A glutamate on a short helix, with an aspartate beside it and another glutamate close by, marks the acidic side of this binding site. The target is a cupin domain-containing protein from Spirochaetales, possibly just one domain of it, and the binder is a 73-residue minibinder. Every structure and binding outcome here comes from computation, with nothing measured.

Target sequence: MSMNYFFDKDIEAFDLSDKSKRKTIAHGKNLTTCHLYFEAGGIGEPHKHPQTQVTIVLSGRFEFTLNGDTVLLSSGDSVYIPGNAEHSLVCLEKGELIDVFTPEREDLI

Starting binder: DVKEKVIRLVRENGFEVASVESFRNVYYIDLKDGSKADVMVFERNGKLKAAVYYQEPGSDPDDVELVLVGELN

The predicted pose of the binder on its target:
């Protein structure tokens, strides 16, 4: 069904900064998924939101902070971010992430 | 004032507001009955919109529900 398939070539990226952009990709009532692109030095500013989030590193190297605890993440690593947990990141090596949210991030669709 | 509009929206939906904190487009609202209503504000088609995410009193932080999407006036 076309409503459940989201083709990358049809999705325009939203510029978050000079060093980062986001595509809202597969999404529905229960989940929103985003594909994030970062240049080295790009920053995911500290923030929180009610949705639970999983972040998966596709490529690159990131310094990821969750509730004040910072770890290095690289390809294949992931993090579970509970609802309203403050998080941020710094891109150390050009890379890409997948963010998955539940419930849906209506503000990103 | 966006904060005032958010508070009005929450009150119009039958809730009593205990406190409000905000960061960027998110308003973190504690309700007097111990529940929470976090409101995310965004623009769509030139209209200011709000999405309300509700948590029952004492629930797990991951037990949150999107309960309303509406225009913010």
């Amino acid at each position: 069904m076309s409503m459940n398939y989201f083709f990358d070539k049809d999705i325009e990226a939203f510029d978050l900064s000079d060093k980062s952009k986001r595509k809202t990709i597969a999404h529905g009532k229960n989940l929103t998924t985003c594909h994030l692109y970062f240049e080295a030095g790009g920053i995911g500013e500290p923030h929180k939101h009610p949705q639970t989030q999983v972040t998966i590193v596709l490529s690159g190297r990131f310094e990821f902070t969750l509730n004040g605890d910072t770890v290095l993440l690289s390809s294949g690593d992931s993090v579970y971010i509970p609802g309203n947990a403050e998080h941020s990141l710094v891109c150390l090596e050009k890379g890409e992430l997948i963010d998955v949210f539940t419930p849906e991030r209506e503000d990103l669709i | 004032d966006v904060k005032e509009k958010v508070i009005r929206l929450v009150r119009e939906n039958g809730f009593e507001v205990a406190s409000v904190e905000s960061f960027r487009n998110v308003y973190y609202i504690d309700l007097k009955d111990g529940s929470k209503a976090d409101v995310m504000v965004f623009e769509r088609n030139g209209k200011l919109k709000a999405a309300v995410y509700y948590q029952e009193p004492g629930s797990d932080p991951d037990d949150v529900e999107l309960v309303l999407v509406g225009e913010l006036n």

That helical glutamate is the target's Glu106. The rest of the site is mostly loops, including Pro46 to Gln51 and Pro82 to Asn84, and the binder faces it chiefly with its strands. Each step is compared with the working design, the best one so far.

Q: What happens when the binder's Tyr28, on strand 2, becomes Asp?

A: The substitution is expected to enhance affinity, and it enters the working design. Tyrosine lay against target Lys48 and hydrogen-bonded to its backbone, whereas aspartate pairs with its positive charge. Binder Phe23 and Val26 also settle against Lys48, and Arg24 bonds to the backbone of target Pro46, while binder Asn25 loses its bond to target Asp107. The salt bridge and repacking may both help.

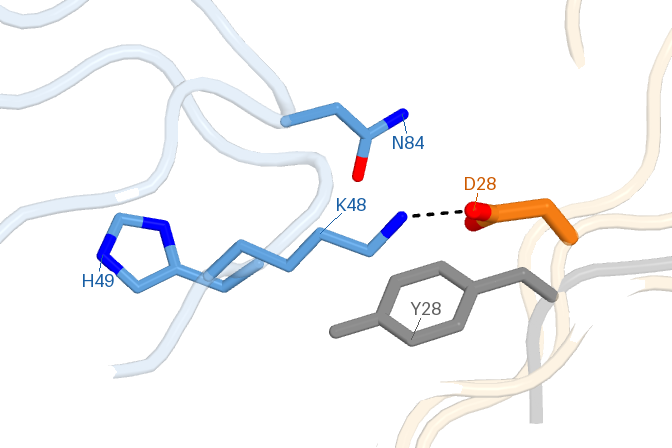
Tyr28 to Asp near target Lys48, His49 and Asn84, with the old side chain gray, the new one orange and target residues blue. Each close-up shows one of several predicted models, with close polar atoms joined by dashes; only those that persist from model to model count as bonds in the text.

Q: How does the binder fare with Phe42 to Leu and Leu66 to Ile?

A: The pair is expected to reduce affinity sharply, and no reliable pose emerges. Phe42, on strand 3, rested on target Glu106 and Asp107, and Leu66, on strand 5, on target Glu104. A lost ring or a shifted branch could spoil that fit, but their effects cannot be separated.

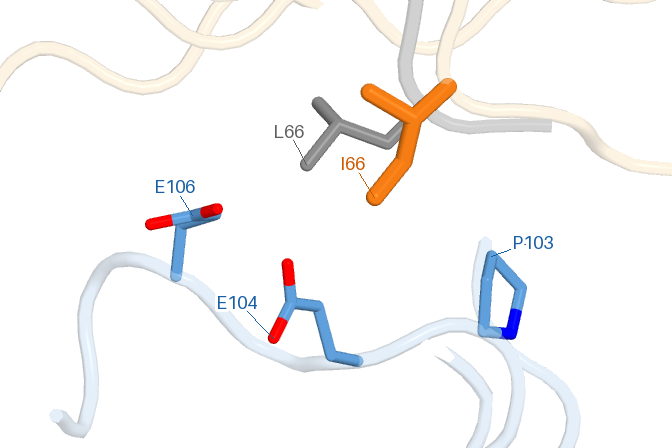
Leu66 to Ile beside target Pro103, Glu104 and Glu106.

Q: And binder Leu66 to Asp, alone?

A: This too is expected to reduce affinity greatly, leaving the pose uncertain. Leucine's packing against target Glu104 plausibly suits that spot better than another negative charge would.

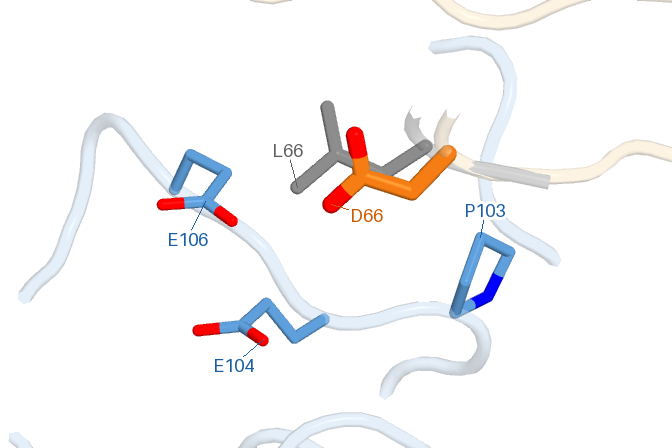
Leu66 to Asp beside target Pro103, Glu104 and Glu106.

Q: What does Asp62 to Asn do in a binder loop?

A: It is expected to enhance affinity and is carried forward. In the working design, aspartate only grazes target Thr52 and Tyr80. Asparagine hydrogen-bonds to both and to the backbone of target Gly83. Its neutral amide can donate as well as accept hydrogen bonds, which may suit this uncharged patch.

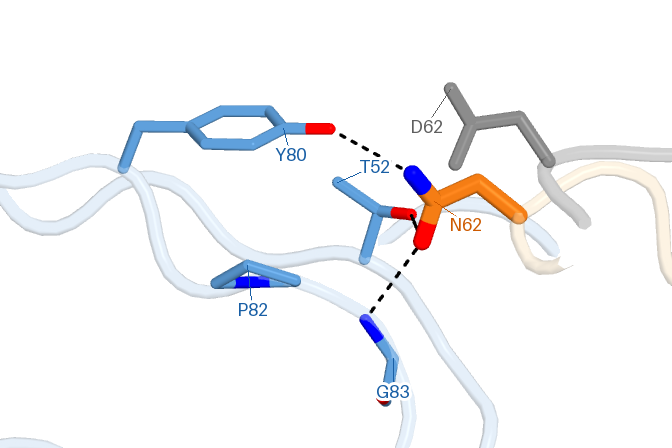
Asp62 to Asn among target Thr52, Tyr80, Pro82 and Gly83.

Q: Suppose two binder loops change together, with Arg24 to Leu and Asn62 to Trp?

A: Affinity is expected to stay about level, so the working design stands. Position 24 gives up its bond to target Pro46, and tryptophan merely brushes target Thr52 and Tyr80, without asparagine's hydrogen bonds. The contacts do not explain why these losses cost so little.

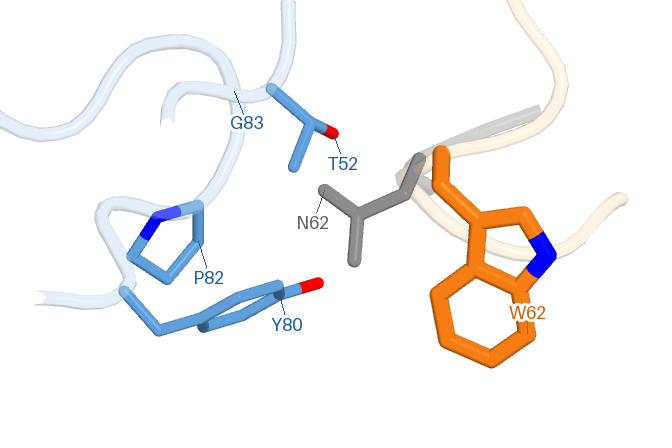
Asn62 to Trp among target Thr52, Tyr80, Pro82 and Gly83.

Q: What follows from Met40 to Gln on the binder's strand 3?

A: Glutamine is expected to reduce affinity and is set aside. Methionine spans target His49, Pro50, Arg105 and Asp107. Glutamine keeps only Pro50 and adds a hydrogen bond to target Gln51, apparently too little to replace the broad packing.

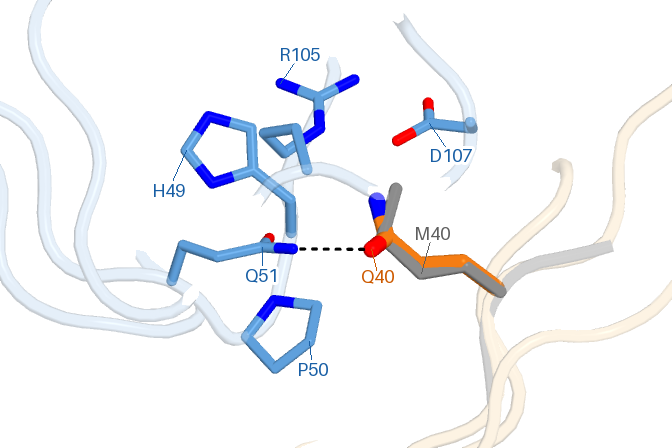
Met40 to Gln with target His49, Pro50, Gln51, Arg105 and Asp107.

Q: What about Tyr53 to Phe on the binder's strand 4?

A: Removing this hydroxyl is expected to reduce affinity steeply. The ring still lies on target Pro50, Gln51 and Pro103, but the hydrogen bonds to Gln51 and to the backbones of Glu104 and Glu106 vanish. Binder Ala51 and Leu66 also lose their glutamate contacts. Despite gains elsewhere, the hydroxyl appears to anchor this region, so tyrosine stays.

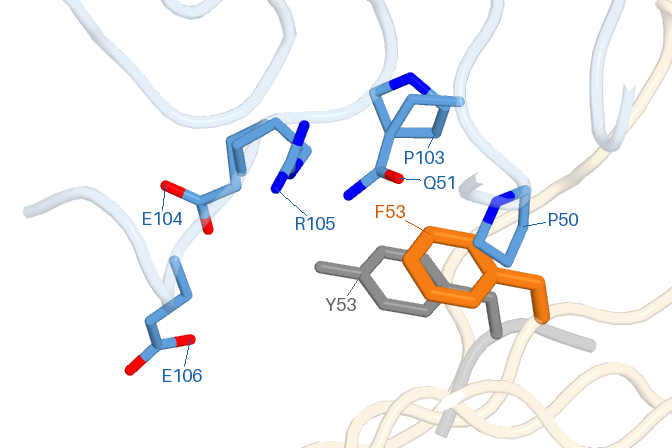
Tyr53 to Phe with target Pro50, Gln51 and Pro103 through Glu106.

Q: Where do binder Asn62 to Asp and Leu66 to Lys lead?

A: Together they are expected to reduce affinity substantially, and neither is kept. Here aspartate retains the bonds to target Thr52, Tyr80 and Gly83, while lysine forms salt bridges with target Glu104 and Glu106. These attractive-looking contacts do not account for the result. Stripping water from charged groups may be a hidden cost.

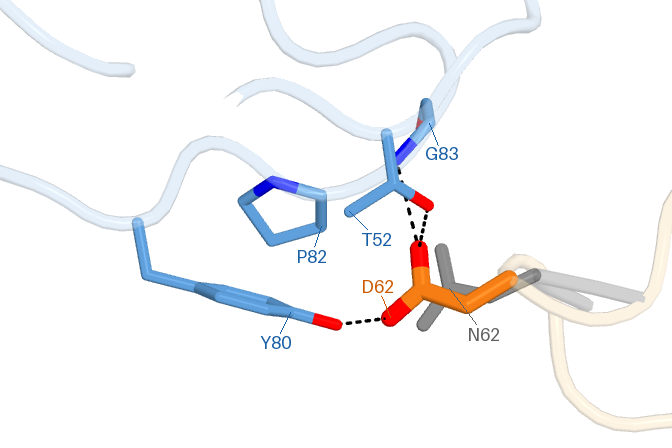
Asn62 to Asp among target Thr52, Tyr80, Pro82 and Gly83.

Q: What comes of Phe23 to Tyr on the binder's strand 1, with Arg24 to Lys next door?

A: The combination is expected to enhance affinity, and both join the working design. Tyrosine leaves target Pro46 but stays against His47, Lys48 and Glu86, and now hydrogen-bonds to Glu86. Lysine preserves the bond to the Pro46 backbone. The new hydroxyl is a plausible contributor, though its effect is not isolated.

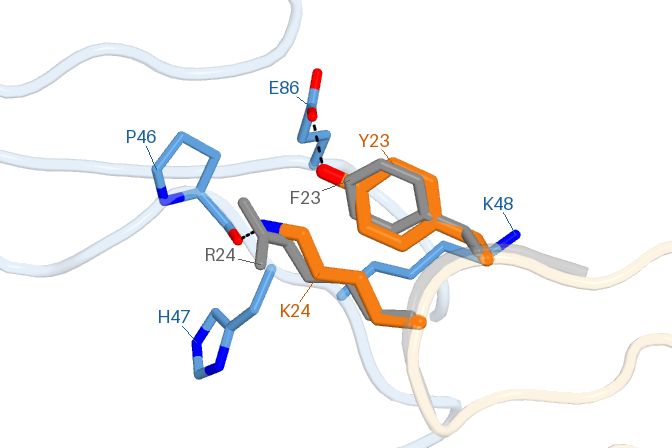
Phe23 to Tyr and Arg24 to Lys beside target Pro46, His47, Lys48 and Glu86.

Q: How does Arg44 to Met play out on the binder's strand 3?

A: It is expected to reduce affinity by a wide margin, so arginine remains. Arginine forms a salt bridge with target Glu106 and bonds to the backbones of Glu106 and Ile109. Methionine can do neither and hardly reaches the surface. Binder Tyr53 also loses its bond to Glu106, suggesting that arginine steadies neighboring contacts.

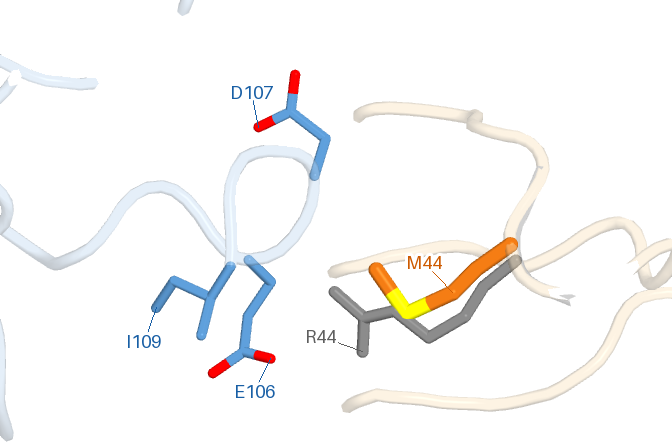
Arg44 to Met near target Glu106, Asp107 and Ile109.

Q: What if binder Met40 becomes Leu?

A: Leucine is expected to reduce affinity and is not adopted. It holds target His49 and Pro50 but, like glutamine, misses Arg105 and Asp107. Being hydrophobic seems insufficient without methionine's flexible reach.

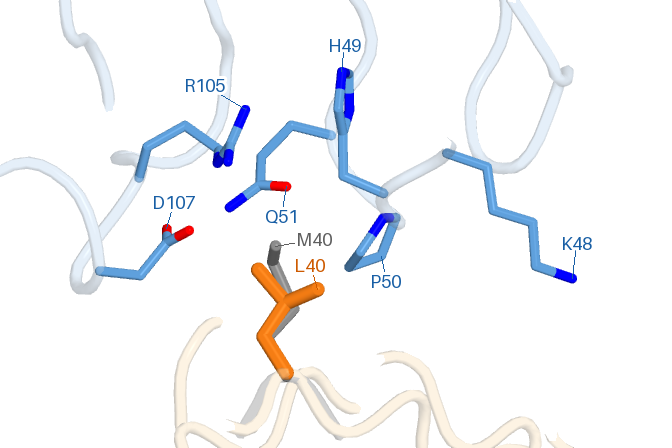
Met40 to Leu with target Lys48 through Gln51, Arg105 and Asp107.

Q: Now consider binder Asp28 to Tyr with Leu66 to Lys. What results?

A: This pairing is expected to reduce affinity heavily and is dropped. Tyrosine trades the salt bridge with target Lys48 for its earlier packing and backbone bond. Binder Tyr23 and Lys24 lose their bonds to target Glu86 and Pro46. Lysine at 66 again pairs with target Glu104 and Glu106, but since it never appears alone, its share of the loss is unknown.

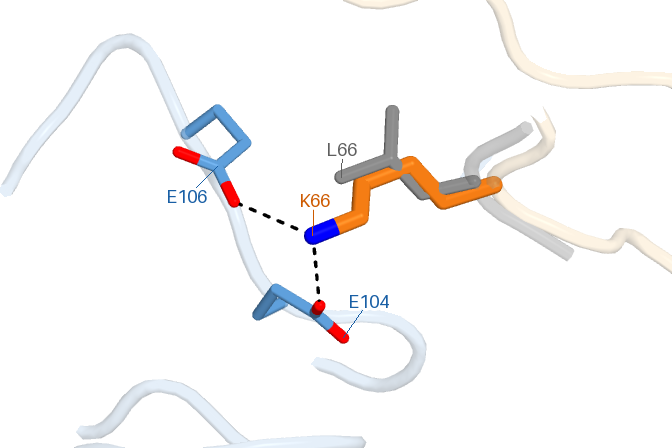
Leu66 to Lys beside target Glu104 and Glu106.

Q: And binder Leu66 to Phe?

A: The ring is expected to reduce affinity, so leucine stays. Phenylalanine touches target Glu106 as well as Glu104, but binder Phe42 and Ala51 lose contact with Glu106, and Arg44 loses its salt bridge while gaining a backbone bond to target Asp107. The added bulk seems to crowd its neighbors.

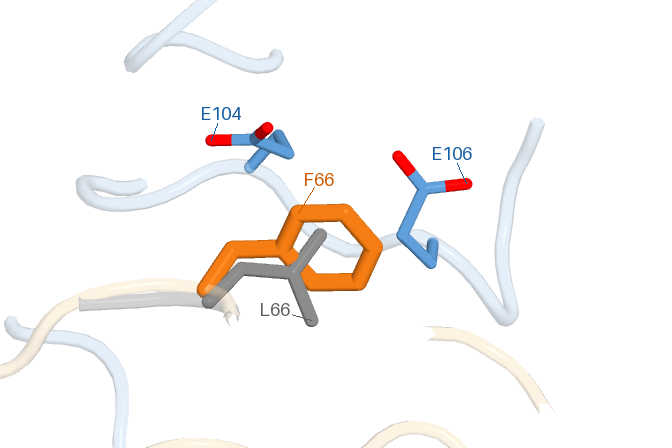
Leu66 to Phe beside target Glu104 and Glu106.

Q: How does Met40 to Gln behave now that the binder carries Tyr23 and Lys24?

A: Once again it is expected to reduce affinity, and methionine is retained. Glutamine makes the same trade, bonding to target Gln51 while releasing His49, Arg105 and Asp107.

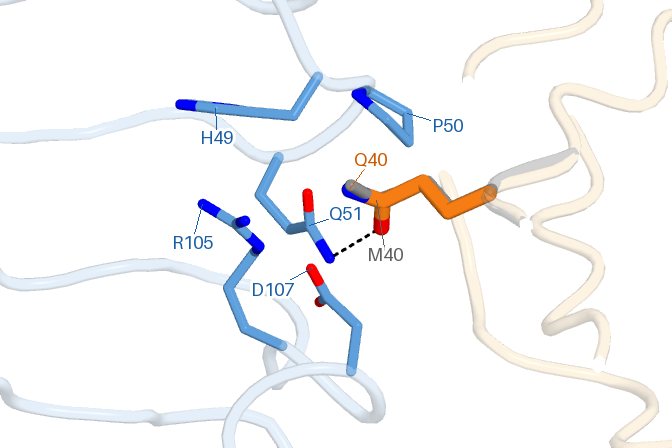
Met40 to Gln with target His49, Pro50, Gln51, Arg105 and Asp107.

Q: What do binder Val10 to Leu, Ser22 to Ala and Asp38 to Ser do together?

A: They are expected to enhance affinity, and all three are kept. Positions 10, in the helix, and 22, on strand 1, have no lasting target contact before or after. On strand 3, serine touches target Pro50 and bonds to Asn84 just as aspartate did. The contacts leave the gain unexplained, though shedding a charge or improving the binder's own packing could contribute.

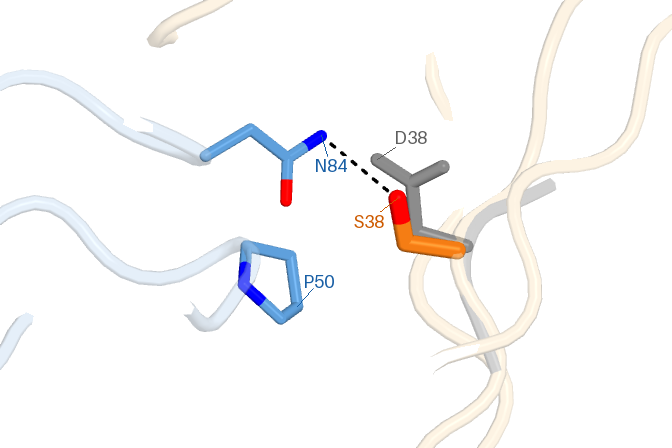
Asp38 to Ser beside target Pro50 and Asn84.

Q: What happens with binder Lys24 to Val, Val26 to Asp and Tyr53 to Lys?

A: The trio is expected to reduce affinity severely, yields no dependable pose and is discarded. The original residues bonded to target Pro46, packed against Lys48 and anchored the Gln51 region, respectively. Losing Tyr53 is a likely factor, given the phenylalanine result, but the others may matter too.

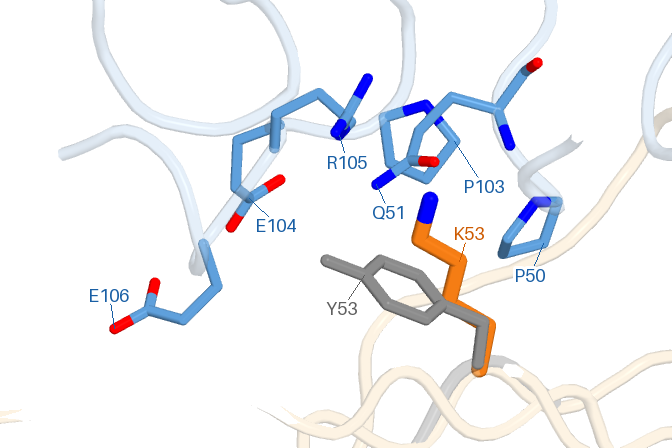
Tyr53 to Lys, laid onto the earlier design's pose, with target Pro50, Gln51 and Pro103 through Glu106.

The best design overall carries Leu10, Ala22, Tyr23, Lys24, Asp28, Ser38 and Asn62. It is expected to enhance affinity greatly over the start, and its interface is predicted with confidence. In this model, binder Asn62 rests on target Pro82 and bonds only to the Gly83 backbone.

Final binder: DVKEKVIRLLRENGFEVASVEAYKNVYDIDLKDGSKASVMVFERNGKLKAAVYYQEPGSDPNDVELVLVGELN

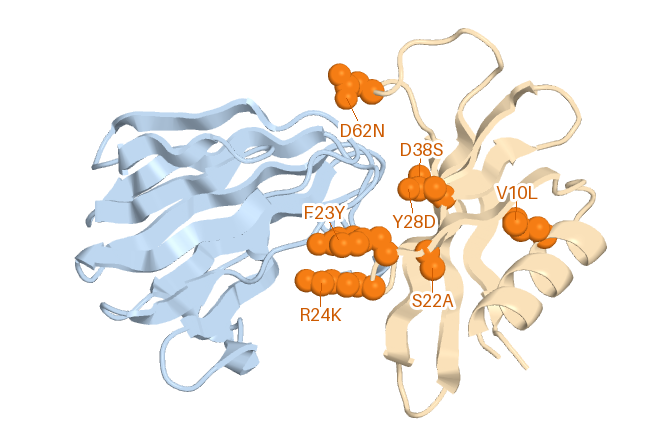
The final complex, with the target pale blue, the binder pale orange and side chains that differ from the start as orange spheres.

Around target Glu106, the predictions favor a binder with Tyr53 bonding to Gln51 and the nearby backbone, Arg44 supplying positive charge, and Met40 reaching from Pro50 to Asp107. Leucine at 66 suits target Glu104, and Phe42, Ala51 and Val69 pack on Glu106 in the best design. Toward the other target loops, they favor an acid at 28 for Lys48 and accommodate tyrosine at 23 for Glu86, with small neutral polar side chains at 38 and 62. They disfavor removing the hydroxyl at 53 or the charge at 44, shortening the reach at 40, and putting an acid or a bulky ring at 66. Even lysine at 66, despite its salt bridges, appears only in designs predicted to bind much more weakly.